The binder covers a surface of its target, a four helix bundle protein, that is made of helical faces and the loops beside them. Exposed aromatic and aliphatic side chains lie there among acidic and basic ones. The binder is a helical minibinder of 89 residues.

Target sequence: MSNVYTRNRKKTPFDVLANAEKLQDLVTLYVMNERYVPKKWRFMIGQDLIKKIDELNDNIIAANSIYAMSEQDLASRKAYAQKAIANGYQLQRKLSRLIRCVPSATAASLEEITSLLSQEIDDLKGWKKNDKIRAR

Starting binder sequence: SKEEKDEIVEQLKEGYKLIQYAIAAGDKRHLRALLKPFVEAIGEYLGVSPEDVEKARKELDSANFDELKEKFKEYGKIYLKIVKENENN

The two are predicted to dock like this:
């Protein structure tokens, strides 16, 4: 069985940034597909999903905009990463609500989104954990 | 260490690919976002001072799409030399 040290392996910001962009596209396309999310549900539920993935992306960009040369900068980067993690959990809850409330939105049709979102949360946790002050 | 440098090169290879996709898509915001860790990884490999890396990152903030592409050409030349040297070890 793998130990905790192995599971704490560093994730690159490239993965975090790329997966966030892909998730934003996937969620947007899903919500806009009337086969899965009929038009009447977009205002109440669909729009909320898009807002949450947008917030996740914004917090990742904010963290990426800080080059941590001080403890204050590092704390700021980690705070933005933590907000993105929270957005990920909130999005998971909202996807569960979509499945419960919208008959045509199924766990099977959302599998790619839920799988990538789970991976992104883990990548963000690793990114936050391994973040450090830039030294010579 | 050799292990650390090999890890940086693998990260740069992934970043190089993703930056090319962002350019092809015309996605200025994503391109800028990806170039920041790219220049950081180059700097880490070459031992560039944090101050010089920060300066390079700040130049990206004011760059338009064409300027970002030019920066990628500059960094890409350095990246290709890094990959070639690393493969020859």
């Amino acid at each position: 069985m793998s130990n905790v040290y192995t599971r704490n392996r560093k994730k690159t910001p490239f993965d975090v940034l790329a997966n966030a962009e892909k998730l934003q596209d996937l969620v947007t396309l899903y919500v806009m597909n009337e086969r899965y999310v009929p038009k009447k549900w977009r205002f109440m539920i669909g729009q909320d999903l898009i807002k949450k993935i947008d917030e996740l992306n914004d917090n990742i960009i904010a963290a990426n905009s800080i080059y941590a040369m001080s403890e204050q900068d590092l704390a700021s980067r980690k705070a933005y990463a933590q907000k993105a993690i929270a957005n990920g959990y909130q999005l998971q809850r909202k996807l569960s609500r979509l499945i419960r409330c919208v008959p045509s939105a199924t766990a099977a049709s959302l599998e790619e989104i839920t799988s990538l979102l789970s991976q992104e949360i883990d990548d963000l946790k690793g990114w936050k954990k391994n973040d450090k002050i830039r030294a010579r | 260490s050799k292990e650390e440098k090999d890890e940086i090169v693998e990260q740069l290879k992934e970043g190089y690919k993703l930056i090319q996709y962002a350019i092809a898509a015309g996605d200025k915001r994503h391109l800028r976002a990806l170039l920041k860790p790219f220049v950081e990884a180059i700097g880490e490999y070459l031992g560039v001072s944090p101050e010089d890396v920060e300066k390079a990152r700040k130049e990206l903030d004011s760059a338009n799409f064409d300027e970002l592409k030019e920066k990628f050409k500059e960094y890409g030349k350095i990246y290709l030399k890094i990959v070639k040297e690393n493969e020859n070890n």

All structures and binding effects described here are computed predictions, and none is an experimental measurement. Each round makes one or more replacements in the reference, meaning the best design so far, and is judged against it.

## Round 1: G15A

Gly15, in the binder's first helix, only grazes target Phe14. Replacing it with alanine is strongly disfavored by the calculation. The variant cannot be placed reliably on the target, so there are no contacts to explain the result. The starting design remains the reference.

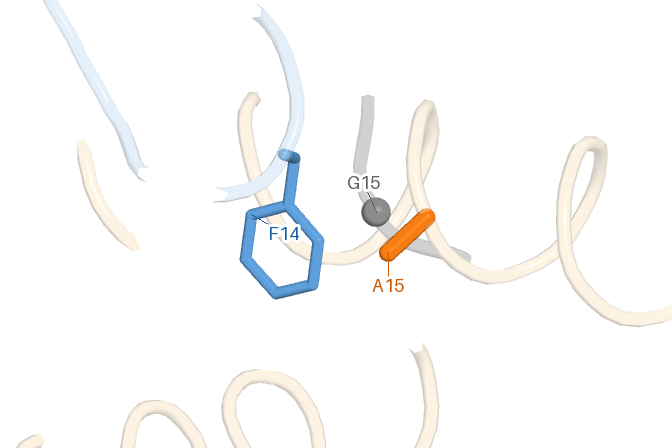
G15A beside target Phe14, with the old side chain in gray, the new one in orange and target residues in blue. Dashes in these pictures mark polar contacts in a single prediction; some don't hold up in repeat predictions, and the text doesn't count them.

## Round 2: H30Y

His30, in the binder's second helix, rests against target Leu17 and Glu21. With tyrosine here, predicted affinity is higher. Tyr30 keeps both partners, and its larger ring probably covers them more fully. Elsewhere, binder Gln11 gains contact with target Phe14, while binder Ala33 loses target Leu17. H30Y is carried forward.

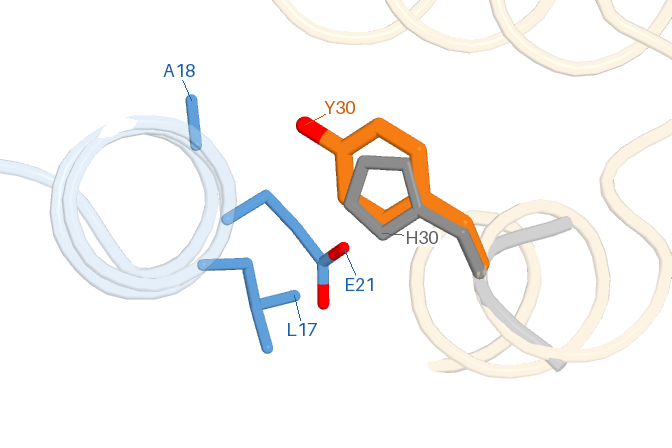
H30Y with target Leu17, Ala18 and Glu21.

## Round 3: E40K and E51K

Binder Glu40, in the second helix, lies against target Tyr67 and forms a salt bridge with Arg134. Binder Glu51, in the third, touches target Met69 and pairs with Arg136. Turning both into lysine is predicted to weaken binding greatly, and no dependable bound structure emerges. Positive charges facing two arginines would be expected to repel, though the cost cannot be divided between the replacements. Neither is kept.

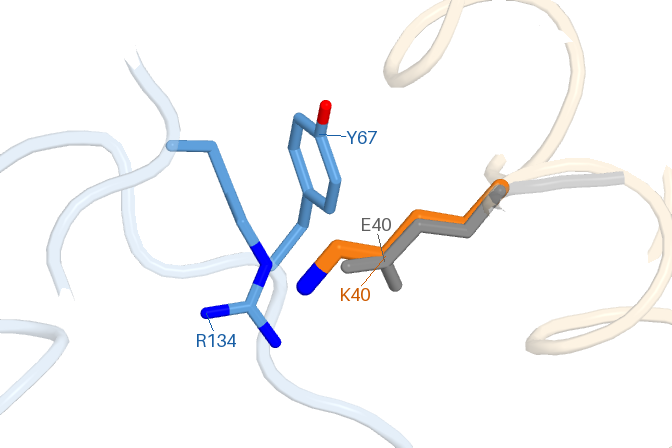
E40K near target Tyr67 and Arg134, with the variant superimposed on the earlier design's pose.

## Round 4: D27N

Asp27 sits in a binder loop, close to the similarly charged target Glu21. Asparagine is expected to enhance affinity. Asn27 forms a hydrogen bond to Glu21, so the likely benefit is that a neutral amide of nearly the same size turns a repulsion into an attraction. D27N joins H30Y in the reference.

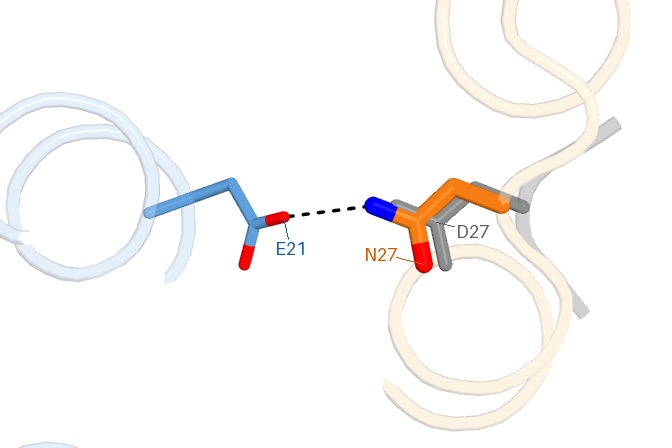
D27N beside target Glu21.

## Round 5: E40M and P50Q

Binder Glu40 contacts target Tyr67 and Arg134, while Pro50, in the third helix, nestles against target Tyr67, Met69 and Arg134 through Arg136. Predicted binding is reduced when the two are replaced together.

Met40 touches both old partners but cannot form the salt bridge. Gln50 keeps its neighbors and hydrogen bonds to Tyr67, and binder Lys36 gains a hydrogen bond to target Ser65. Losing the charge pair or proline's rigidity may outweigh these gains. The reference stands.

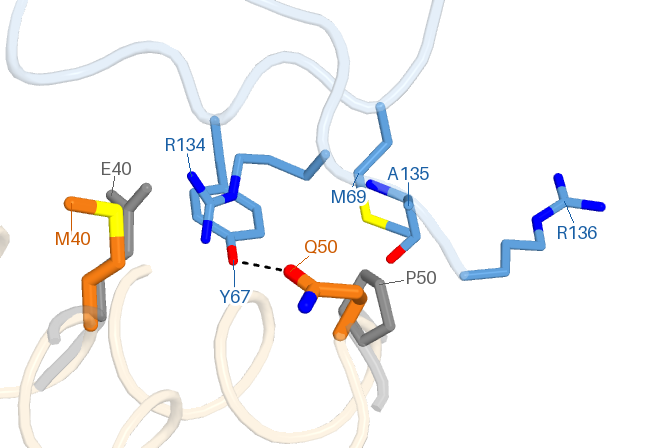
E40M and P50Q among target Tyr67, Met69, Arg134, Ala135 and Arg136.

## Round 6: G15A

Binder Gly15 still lies at the edge of target Phe14, now in a reference carrying Tyr30 and Asn27. This time alanine leaves predicted binding essentially unchanged. Its methyl group meets Phe14, while binder Glu14 loses its contact with that ring and its hydrogen bond to target Thr12, so gain and loss may cancel.

The contrast with round 1 suggests that a replacement's effect can depend on the rest of the design. Gly15 stays.

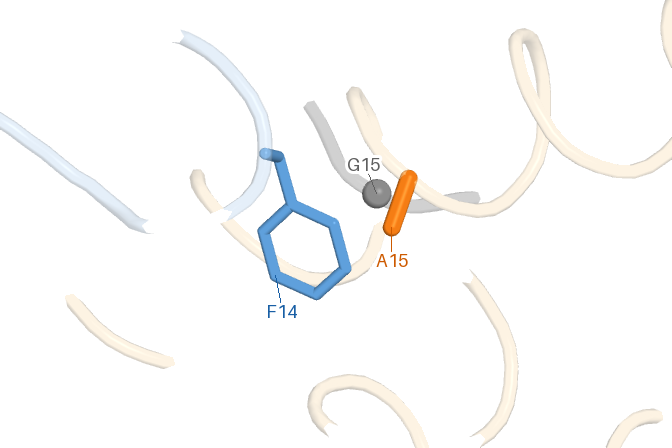
G15A next to target Phe14.

## Round 7: E54V

Glu54, in the binder's third helix, lies along target Tyr67 and Met69. Predicted affinity is lower with valine. Val54 still reaches both residues, but binder Pro50 loses contact with target Tyr67 and Arg134. A short side chain branched near the backbone suits a helix less well and may shift how this one sits. Glu54 is retained.

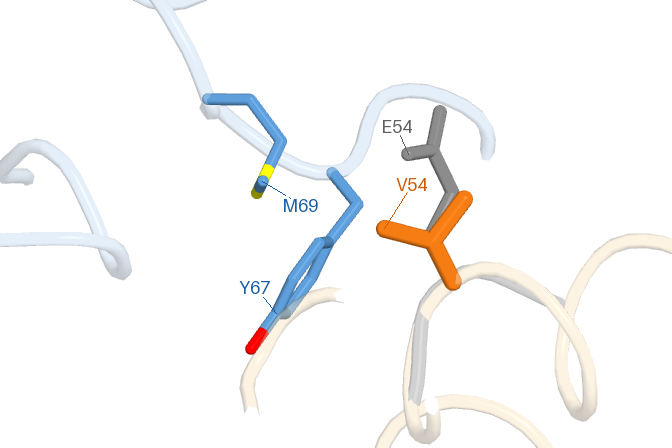
E54V with target Tyr67 and Met69.

## Round 8: E40W

Binder Glu40, which touches target Tyr67 and pairs with Arg134, is now replaced alone. Tryptophan is expected to reduce affinity sharply. Trp40 keeps the Tyr67 contact without the salt bridge. Binder Lys36 gains a hydrogen bond to target Ser65, but binder Pro37 and Pro50 lose target Leu17 and Tyr67, respectively. The bulky ring probably adds a poor fit to the cost of the missing charge, and it is not adopted.

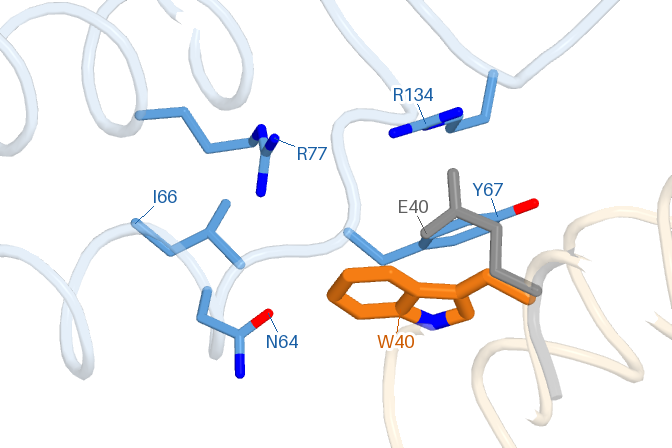
E40W amid target Asn64, Ile66, Tyr67, Arg77 and Arg134.

## Round 9: L18W

Leu18, in the binder's first helix, makes hydrophobic contact with target Phe14 and Ala18. With tryptophan, predicted affinity is much lower. Trp18 holds only Ala18, and binder Glu14 loses its contacts with target Thr12 and Phe14. The indole seems too large for a space that leucine fits, so Leu18 remains.

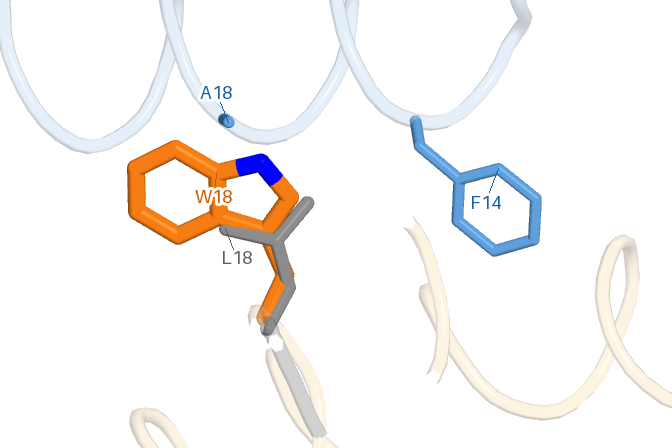
L18W facing target Phe14 and Ala18.

## Round 10: E40I

Isoleucine takes the place of binder Glu40, the partner of target Tyr67 and Arg134. The replacement is disfavored by the calculation. Ile40 touches only Tyr67. Binder Glu44 takes over the salt bridge to Arg134, and binder Lys36 and Arg57 hydrogen bond to target Ser65, yet these do not compensate. Position 40 appears to be the more useful place for the negative charge, and the reference keeps it.

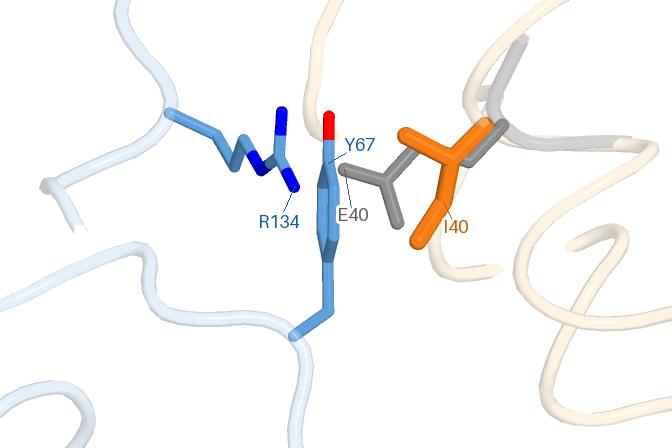
E40I with target Tyr67 and Arg134.

## Round 11: Y30V

In the current reference, binder Tyr30 spans target Leu17, Ala18 and Glu21. Valine is predicted to weaken binding. Val30 reaches only Glu21, and although binder Ala33 regains Leu17, the hydrogen bond from binder Asn27 disappears. Binder Glu14 also loses target Thr12 and Phe14. Valine is probably too small to cover this patch, and Tyr30 stays.

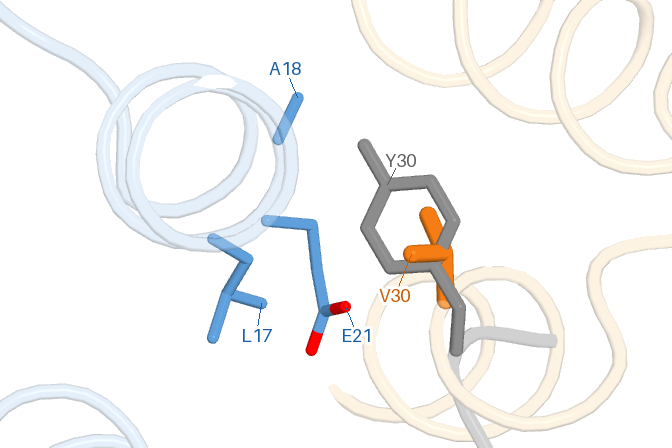
Y30V opposite target Leu17, Ala18 and Glu21.

## Round 12: E10Q and E14I

Both positions are in the binder's first helix. Glu10 has no lasting target contact. Glu14 pairs with target Arg9, hydrogen bonds to Thr12 and touches Phe14, but also lies near the negative Asp15. Predicted binding is about the same after the two replacements.

Gln10 remains unengaged, and Ile14 merely brushes those target residues. Relief from repulsion may offset the lost attractions. Farther away, binder Ala33 gains target Leu17, and binder Pro50 loses target Ala135 and Arg136. Neither replacement is carried forward.

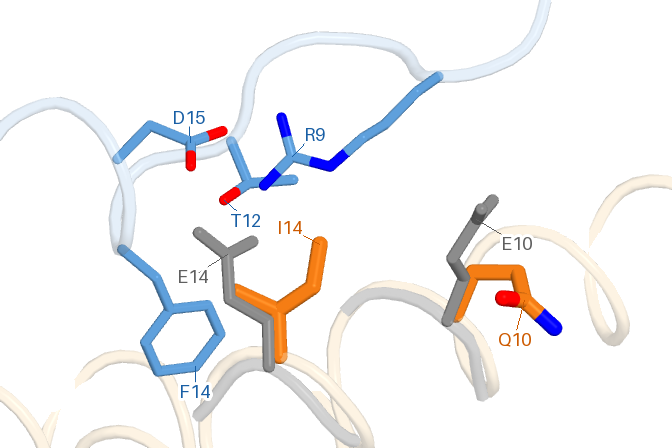
E10Q and E14I with target Arg9, Thr12, Phe14 and Asp15.

## Round 13: R29K

Arg29, in the binder's second helix, forms a salt bridge with target Asp58. Lysine is neither favored nor disfavored by the calculation. Lys29 makes the same bridge, which suggests that either positive side chain can serve. The reference keeps arginine.

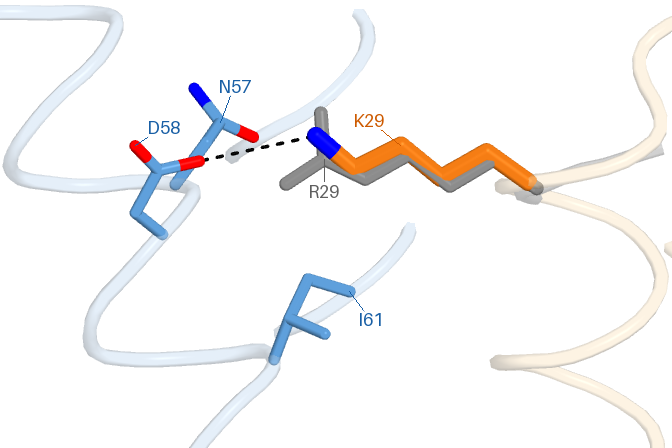
R29K near target Asn57, Asp58 and Ile61.

## Round 14: K36S

Lys36, in the binder's second helix, makes only glancing contact with target Asn64 and Ser65. Predicted binding is greatly reduced with serine. Ser36 just skims Asn64, binder Asn27 loses its hydrogen bond to target Glu21, and binder Pro37 parts from target Leu17.

The local contacts do not explain so large an effect, though serine's lower helix propensity might contribute. Lys36 is retained.

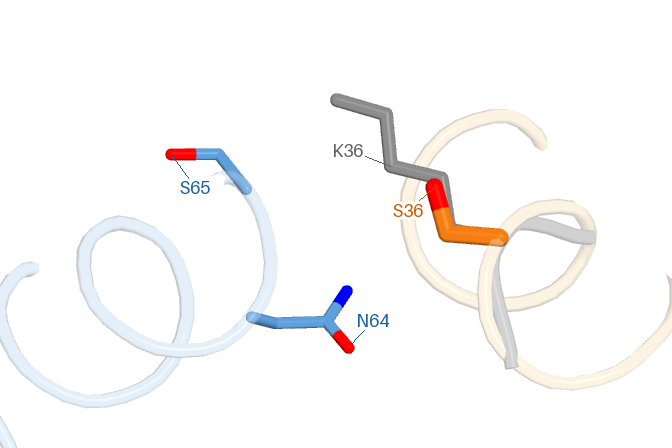
K36S beside target Asn64 and Ser65.

## Round 15: E14F and Y21Q

Binder Glu14 contacts target Arg9, Thr12 and Phe14 and sits near the like charge of Asp15. Binder Tyr21, also in the first helix, has no consistent target partner. Together, the replacements are predicted to strengthen binding.

The binder's new Phe14 lies against the target's Phe14 and Asp15, binder Gln21 stays out of contact, and binder Ala33 regains target Leu17. Aromatic packing in place of charge repulsion is a plausible reason, but neither replacement is tested alone. Both enter the reference.

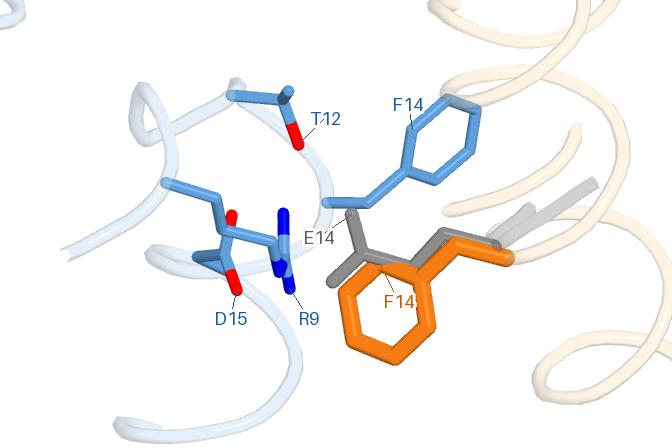
E14F with target Arg9, Thr12, Phe14 and Asp15.

## Round 16: Y30I

Binder Tyr30 continues to cover target Leu17, Ala18 and Glu21. Isoleucine is expected to reduce affinity. Ile30 holds Leu17 and Glu21 but misses Ala18, and binder Pro50 loses target Tyr67. Hydrophobic character alone apparently cannot stand in for a broad ring. The reference is unchanged.

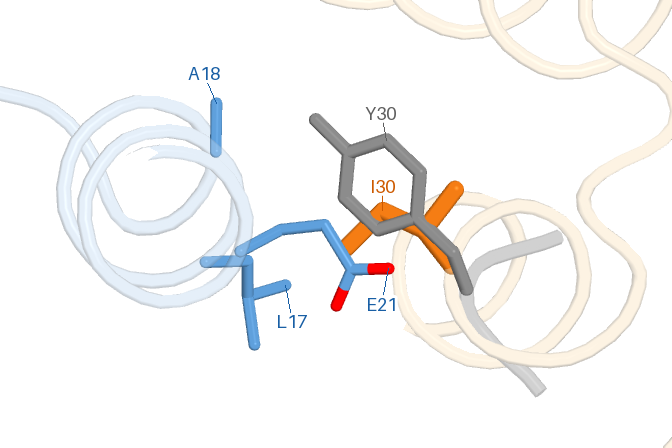
Y30I against target Leu17, Ala18 and Glu21.

## Round 17: E54M

Binder Glu54 rests on target Tyr67 and Met69. With methionine, predicted affinity is much the same, and so are the contacts. Taken with the valine of round 7, this suggests that a long, flexible side chain matters more here than a charge. Glu54 stays in place.

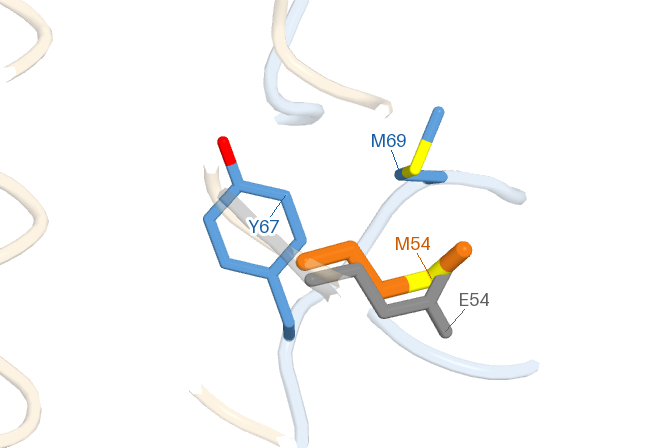
E54M alongside target Tyr67 and Met69.

## Round 18: Y30L

Leucine replaces binder Tyr30 over target Leu17, Ala18 and Glu21. The calculation disfavors the change. Leu30 keeps Leu17 and Glu21 but not Ala18, binder Asn27 loses its hydrogen bond, and binder Pro50 loses target Tyr67. As with valine and isoleucine, the likely shortfall is in reach and flat surface. Tyr30 is kept.

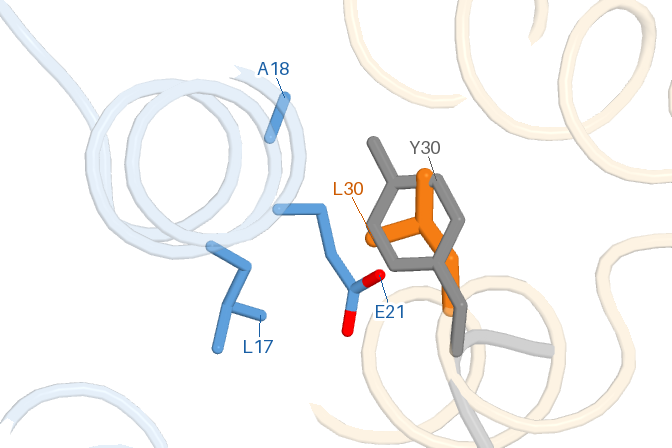
Y30L with target Leu17, Ala18 and Glu21.

## What the target wants from a binder

The best design of the series carries E14F, Y21Q, D27N and H30Y. Its predicted affinity is far higher than that of the starting design, and its interface is modelled with confidence.

Final binder sequence: SKEEKDEIVEQLKFGYKLIQQAIAAGNKRYLRALLKPFVEAIGEYLGVSPEDVEKARKELDSANFDELKEKFKEYGKIYLKIVKENENN

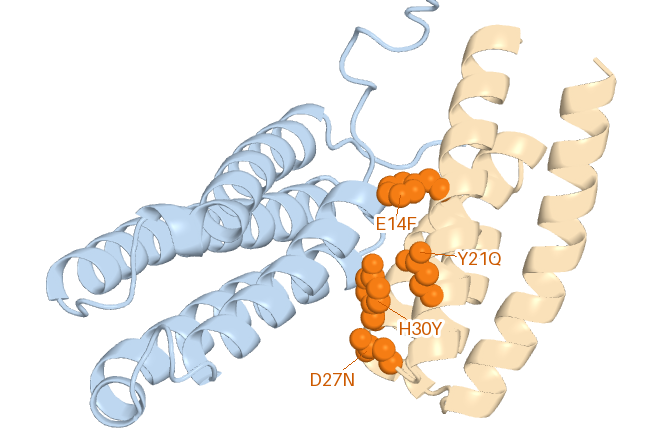
The whole final complex, with the target in pale blue, the binder in pale orange and side chains that differ from the start as orange spheres.

The predictions favor a closely fitted hydrophobic cover for target Phe14, Leu17 and Ala18. Binder Leu18, Tyr30, Ala33, Leu34, Pro37 and Phe38 supply it, along with phenylalanine at position 14, which is favored in combination with Gln21. Size and shape both count: position 30 prefers tyrosine to histidine and to every aliphatic residue tried, whereas position 18 strongly prefers leucine to tryptophan.

Around this core, the predictions favor side chains that suit the target's charges. Binder position 27 does better with a neutral hydrogen bond donor than with an acid beside target Glu21. Position 29 accepts arginine or lysine, though its partner varies, and in the final model Arg29 meets target Glu21 and Gln24. Binder Glu40 and Glu51 pair with target Arg134 and Arg136. The evidence is firmer for Glu40, since Glu51 is never replaced alone.

Over the target loop bearing Tyr67 and Met69, binder Pro50, Val53, Glu54 and Arg57 provide much of the packing, and position 54 suits a long side chain such as glutamate or methionine. The predictions argue against valine at 54, lysines facing the target's arginines, hydrophobic residues at 40, and serine in place of Lys36, even though that lysine has little direct contact with the target.